# Designing a minibinder for an archaeal ribonuclease III family protein

Target, a ribonuclease III family protein from Archaea: MTGEEQEKEIRKFLHVKLKIDNPDKFQLYVEALTHSVDSNKEPGLRNNGRLAYLGDFVINFSIGHYCFDKYYPEGDKGDMTILSNELRSDVILSQRAEPFFTGHPNIIFVADSKTERNTTFYAKALEALFGAIYLDQGFEKARALAEEHLLQSDQ

Starting minibinder: MSRREEIYAENYAELDRLADEGDPDEALDFFFDVAEQFAENGLSKEEFYEFEELFLEEFVRRR

Predicted starting complex, target first:
Amino acid sequence: MTGEEQEKEIRKFLHVKLKIDNPDKFQLYVEALTHSVDSNKEPGLRNNGRLAYLGDFVINFSIGHYCFDKYYPEGDKGDMTILSNELRSDVILSQRAEPFFTGHPNIIFVADSKTERNTTFYAKALEALFGAIYLDQGFEKARALAEEHLLQSDQ
Amino acid sequence: MSRREEIYAENYAELDRLADEGDPDEALDFFFDVAEQFAENGLSKEEFYEFEELFLEEFVRRR
């Protein structure tokens, strides 16, 4: 896939899946959707590791908001903690990460075609994408998308 | 100083530490600790959402 073809696919994904038509910082989404890089072929391109780190916080704070909103003030910390643990389960996030990308089979760039596309592969891309959404669109947008795509089906 | 502002001030040292050193699990546990303090003082969801904004800004700004 050429860089121009990749950009078109990412813009289509942002529009269709996330309803983001005019990203202010488009390169963040390119970085978020870059699992690995051959520095000889793509100099200056970063993998998604740092955005995934940020996105982990963004998703967890979105879960925190959701649990708070559900239980406050009648519920206590115990109620919020139990639900948050269920939503934060590696199994739940891993089960939701690959389906999130359904319909966009080559959206995540890999430098090595032998890379295994396992649950960790998709989970990292998902986290990185939410890091990018946060930096580009702000927390309110990132939280609303997390609630829509990650938090609804088990309630 | 409002009670919300007092609670923020009372918890700032831990917020500051977690923003530098904490992982998402620790940050979330603290988030719920402060929510409980708000409930004990009869504060509204809207008052907590204002704290939430300040809380998130501290964590993200350091990442």
């Amino acid at each position: 896939m050429t860089g121009e073809e990749q950009e078109k696919e990412i813009r289509k994904f942002l529009h269709v899946k996330l309803k983001i038509d005019n990203p202010d910082k488009f390169q963040l989404y390119v970085e978020a959707l870059t699992h690995s890089v051959d520095s000889n072929k793509e100099p200056g391109l970063r993998n998604n590791g740092r955005l995934a780190y940020l996105g982990d916080f963004v998703i967890n704070f979105s879960i925190g908001h959701y649990c708070f909103d559900k239980y406050y003030p009648e519920g206590d910390k115990g109620d919020m903690t139990i639900l948050s643990n269920e939503l934060r389960s590696d199994v739940i996030l891993s089960q939701r990460a690959e389906p999130f990308f359904t319909g966009h089979p080559n959206i995540i760039f890999v430098a090595d075609s032998k890379t295994e596309r396992n649950t960790t592969f998709y989970a990292k891309a998902l986290e990185a994408l939410f890091g990018a959404i946060y930096l580009d669109q702000g927390f309110e947008k990132a939280r609303a998308l997390a609630e829509e795509h990650l938090l609804q089906s088990d309630q | 100083m409002s009670r919300r502002e007092e609670i923020y001030a009372e918890n700032y040292a831990e917020l500051d530490r977690l923003a530098d050193e904490g992982d998402p699990d620790e940050a979330l546990d603290f988030f719920f600790d402060v929510a409980e303090q708000f409930a004990e003082n009869g504060l509204s969801k809207e008052e907590f959402y204002e704290f939430e904004e300040l809380f998130l800004e501290e964590f993200v700004r350091r990442r």

All structures and binding effects here are computed, not measured.

## Round 1

What do the binder edits P24->L and E36->Q do? Both lie in helix 2, where P24 touches target F57 and N60, and E36 grazes target D76 and K77.

Prediction: They are expected to help and become part of the parent sequence. L24 also reaches target F61, and Q36 hydrogen-bonds to the backbone of target K77. Extra hydrophobic contact or removing a negative charge near D76 could be responsible.

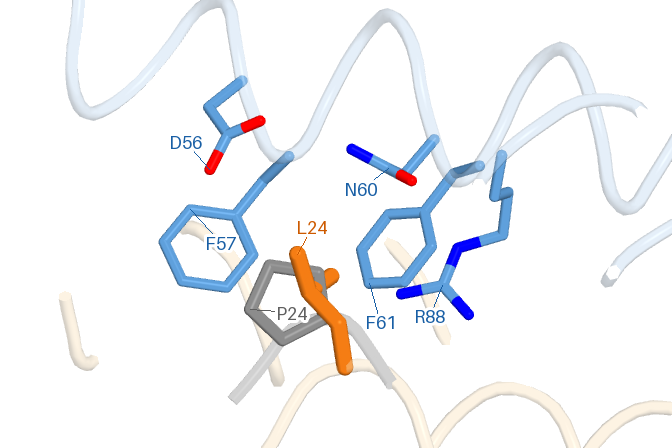
P24->L near target F57, N60 and F61, with the old side chain gray, the new one orange and target residues blue. Here and below, any dashes link polar atoms that lie close in one sampled model; the discussion ignores those that don't recur across predictions.

## Round 2

How does the binder respond to L28->R, D33->W and F48->Y? L28 rests against target R88, D33 forms a salt bridge with target K77, and F48, in helix 3, contacts target F68.

Prediction: The set is predicted to be severely damaging, and no reliable complex emerges. Placing arginine beside R88 and giving up a salt bridge are plausible causes, though there are no contacts to confirm either.

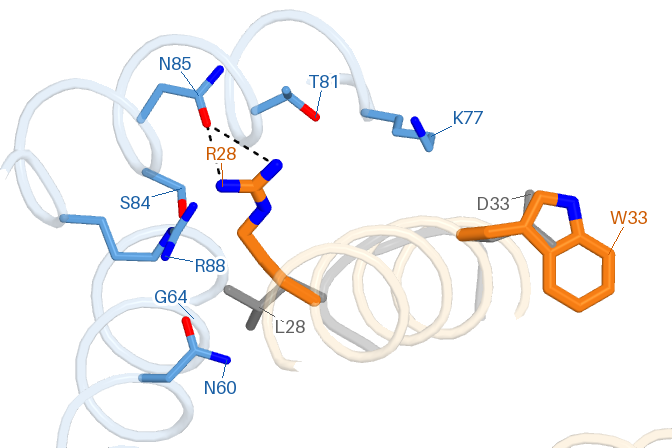
L28->R and D33->W near target K77 and R88.

## Round 3

What follows from F48->K and L56->A? Binder F48 meets target F68, while binder L56, also in helix 3, meets target F61 and F139.

Prediction: These edits are expected to hurt badly, leaving the binder's placement uncertain. A charged lysine and a small alanine probably cover those aromatic rings poorly.

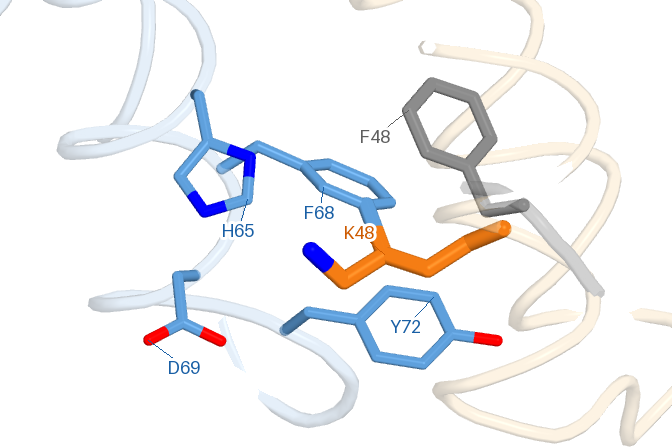
F48->K with target H65, F68, D69 and Y72.

## Round 4

How do A27->E, L43->E and F55->H fare? Binder A27 and F55 contact target F61, and loop residue L43 makes a backbone hydrogen bond with target Y72.

Prediction: Heavy damage is predicted. E43 keeps the hydrogen bond and H55 still meets F61, but E27 only skims that ring, and binder L24 and F59 lose it. Polar side chains likely suit this hydrophobic patch poorly.

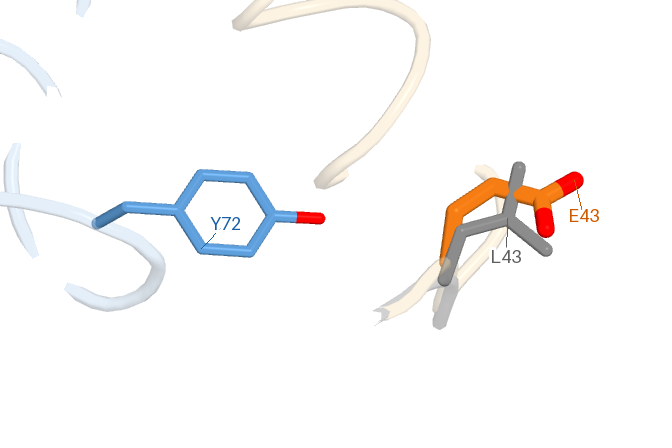
L43->E beside target Y72.

## Round 5

What about F31->L and F32->Y? Both binder residues touch target G64, and F32 also contacts target C67, K77, M80, T81 and S84.

Prediction: The pair is predicted to be tolerated, with no clear change, so the parent sequence stays. L31 shifts to target F61, while Y32 trades G64 and C67 for target F68. Keeping a large ring may preserve most of the fit.

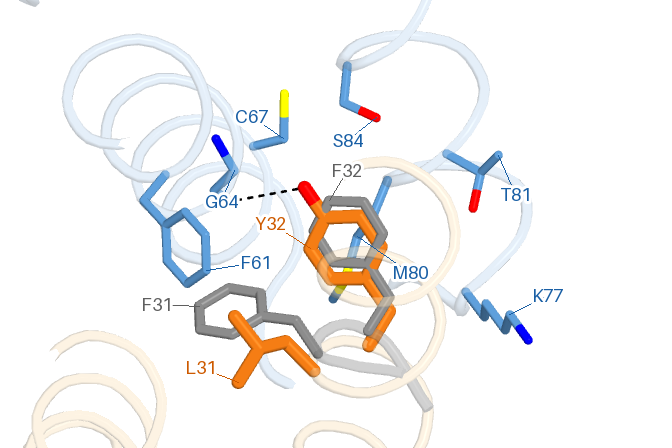
F31->L and F32->Y near target F61, G64, M80 and T81.

## Round 6

What comes of L28->M, F55->L and L56->F? Binder L28 touches target R88, F55 touches target F61, and L56 touches target F61 and F139.

Prediction: The combination is predicted to be advantageous and is carried forward. M28 adds F61, L55 retains it, and F56 extends to target F57, V58 and Y134. The larger ring plausibly fills this hydrophobic patch better, although its share of the gain is not isolated.

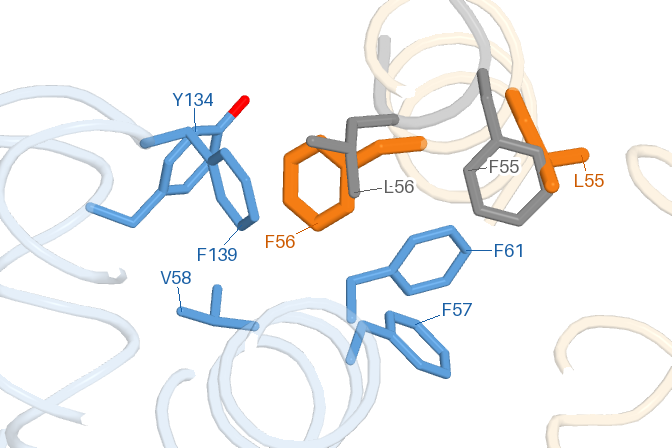
F55->L and L56->F among target F57, V58, F61, Y134 and F139.

## Round 7

What is the effect of L18->V, F59->M and R63->N? Binder L18, in helix 1, has no lasting target contact; F59 meets target F57 and F61, and the terminal R63 meets F57.

Prediction: These edits are expected to help, and the parent sequence takes all three. Their own partners are unchanged, but binder L24 gains a backbone hydrogen bond with target R88, and binder M28 reaches target N60. The binder may settle slightly differently, through which edit is unclear.

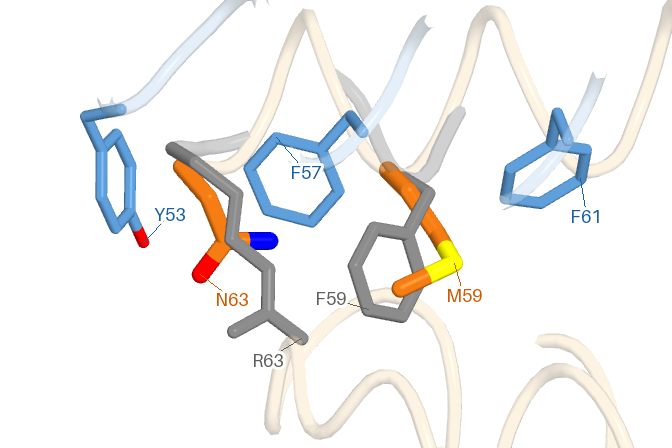
F59->M and R63->N near target Y53, F57 and F61.

## Round 8

How do L43->Y and L55->I compare with the parent sequence? Binder L43 hydrogen-bonds through its backbone to target Y72, and L55 lies against target F61.

Prediction: They are expected to hurt and are dropped. Both contacts survive, while binder F31 moves from target F61 to F68. Isoleucine's branching near the backbone may fit the helix less well, but the contacts offer no clear explanation.

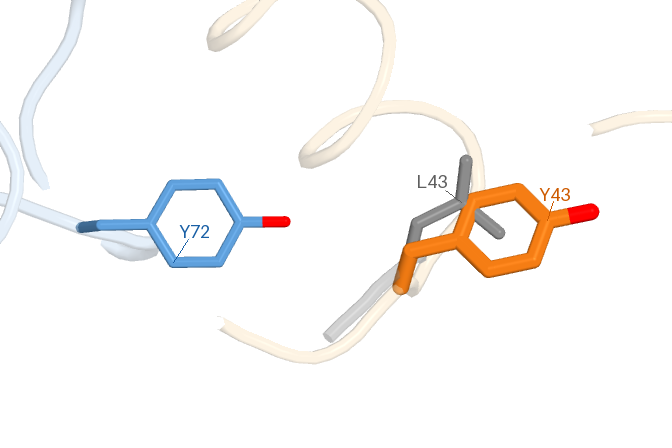
L43->Y beside target Y72.

## Round 9

What happens with F38->T, F56->M and N63->I? Binder F38 lies against target Y72 and makes a backbone hydrogen bond with it, F56 spans the patch around target F61, and N63 touches target F57.

Prediction: The trio is predicted to be damaging. T38 loses the hydrogen bond and most contact with Y72, and M56 loses F57. Although I63 adds target Y53 and L54, that apparently cannot offset the removal of two aromatic rings.

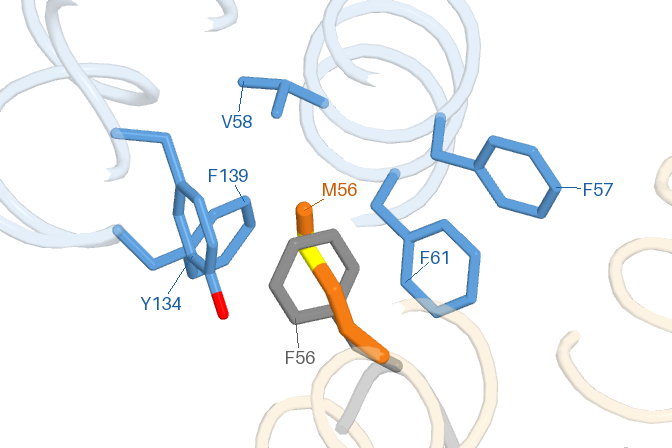
F56->M among target F57, V58, F61, Y134 and F139.

## Round 10

Do L24->I and D29->E make a difference? Binder L24 touches target D56, F57, N60 and F61 and hydrogen-bonds to target R88; D29 forms a salt bridge with target K77.

Prediction: Little change is expected, and the parent sequence is retained. I24 loses D56 and the hydrogen bond, and E29 only brushes K77. Those interactions may be dispensable, perhaps because binder D33 also pairs with K77.

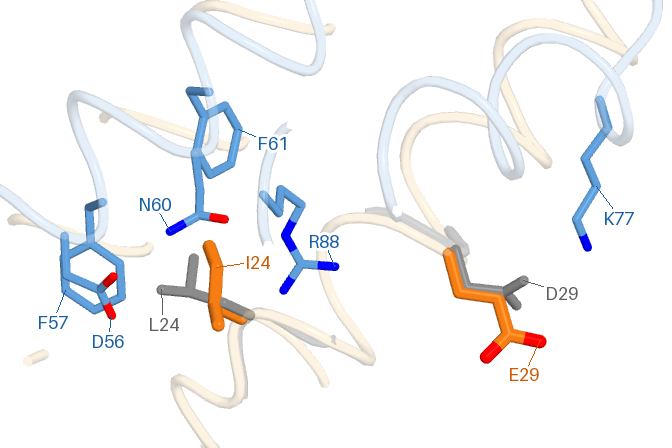
L24->I and D29->E near target F57, F61, K77 and R88.

## Round 11

What do F48->W, L55->F and F56->Y bring? Binder F48 contacts target F68, L55 contacts target F61, and F56 sits among target F57, V58, F61, Y134 and F139.

Prediction: They are expected to hurt substantially. Every partner remains, so the contacts do not explain the result. Crowding by larger rings or burial of the tyrosine hydroxyl is possible.

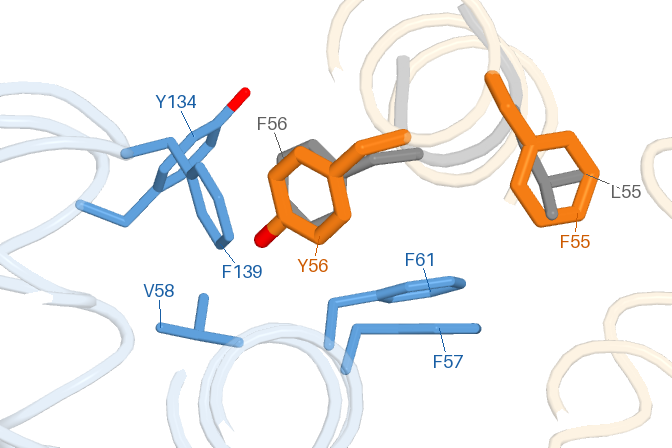
L55->F and F56->Y near target F57, F61, Y134 and F139.

## Round 12

Where do F32->V, F38->M and E52->Q lead? Binder F32 touches target G64, C67, M80, T81 and S84, F38 engages target Y72, and E52 hydrogen-bonds to target H65.

Prediction: The result is predicted to be very damaging. V32 reaches only target K77, M38 hardly meets Y72, and Q52 hydrogen-bonds to the backbone of target F61 instead. Binder D29, D33 and Q36 also lose interactions with K77. Valine is probably too small to fill the phenylalanine's place.

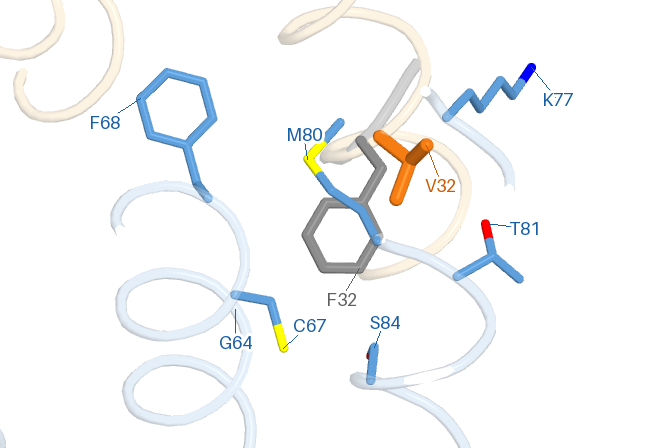
F32->V near target G64, C67, K77, M80, T81 and S84.

## Round 13

What if the binder receives F38->L, E52->L and F56->L? F38 engages target Y72, E52 bonds to target H65, and F56 covers the patch around target V58 and F61.

Prediction: This is expected to hurt greatly. L38 scarcely reaches Y72, and L56 loses V58. L52 adds target F61 and F139 but cannot hydrogen-bond to H65, suggesting that extra hydrophobic contact there does not repay the losses.

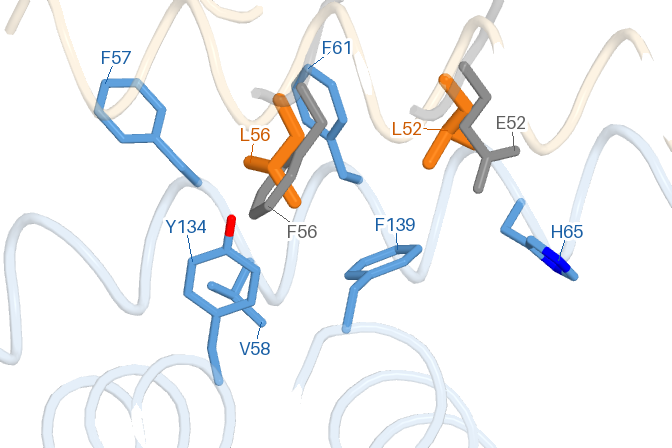
E52->L and F56->L near target V58, F61, H65 and F139.

## Round 14

How do K45->F and F48->L play out? Binder K45 touches target F68 and Y72 and forms both a salt bridge and a hydrogen bond with target D69; F48 contacts F68.

Prediction: Together they are predicted to be strongly damaging. Both new residues still meet F68, and F45 keeps Y72, but the bonds to D69 disappear. The lost charge pairing is a likely contributor, as may be the smaller side chain at 48.

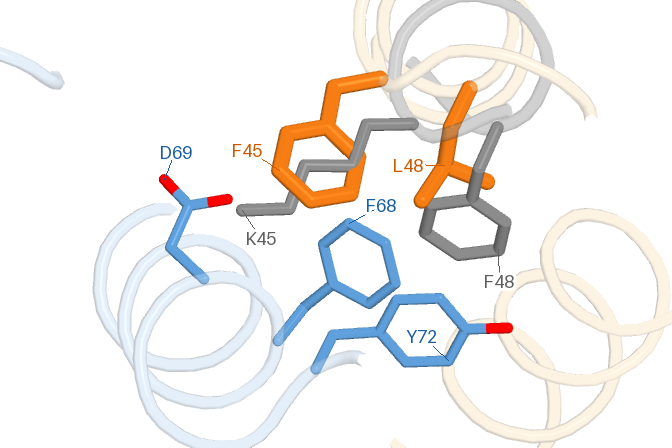
K45->F and F48->L with target F68, D69 and Y72.

## Round 15

What results from F32->H, F48->Y and E52->W? Binder F32 sits between target G64, C67, M80, T81 and S84, F48 meets target F68, and E52 bonds to target H65.

Prediction: Severe damage is predicted. H32 hydrogen-bonds to T81 but loses G64, C67 and S84, while Y48 keeps F68. W52 adds target F61 and F139 but lacks the H65 bond, and binder F38 leaves target Y72. Histidine may be too small and polar for this site.

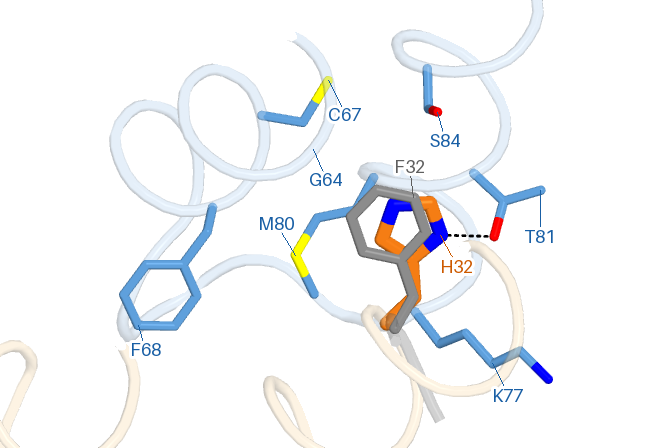
F32->H near target G64, C67, M80, T81 and S84.

## Round 16

What do G22->L and Q36->W change? Binder G22, in a loop, grazes target F57, while Q36 touches target K77 and hydrogen-bonds to its backbone.

Prediction: The pair is expected to hurt and is not kept. L22 contacts F57 more fully, but W36 gives up K77 for target D76. Losing the hydrogen bond, or glycine's flexibility in the loop, could account for this.

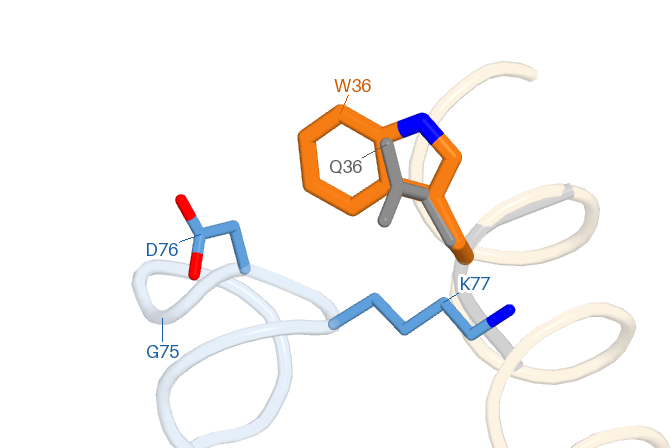
Q36->W near target G75, D76 and K77.

## What does this target want from a binder?

The best design combines the edits of rounds 1, 6 and 7. Its modelled interface is confident, and it is predicted to be far better than the start.

Final sequence: MSRREEIYAENYAELDRVADEGDLDEAMDFFFDVAQQFAENGLSKEEFYEFEELLFEEMVRRN

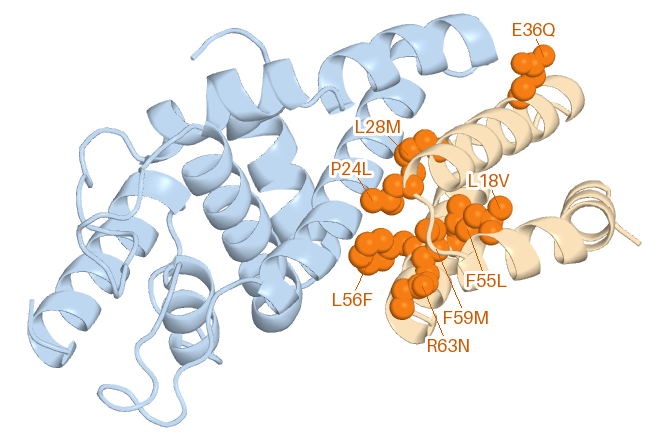
The whole final complex, target pale blue and binder pale orange, with side chains that differ from the start as orange spheres.

The predictions favor hydrophobic side chains around target F57 and F61, supplied by binder L24, M28, F31, L55, F56 and M59. They also favor a large ring at binder 32, where tyrosine is tolerated alongside F31->L, with binder F38 against target Y72 and binder F48 against target F68.

The favored polar pairings are binder K45 with target D69, binder E52 with target H65, and binder D33 and Q36 with target K77. Binder D25, paired with target R88, and Y49, bonded to D69, are never varied.

The predictions argue against polar residues around target F61, smaller side chains at binder 32, 38 or 56, and trading polar bonds for bulk. Every round that replaces binder F48 is expected to hurt badly, even with another aromatic. Because edits always come in groups, each preference at a single position remains an inference.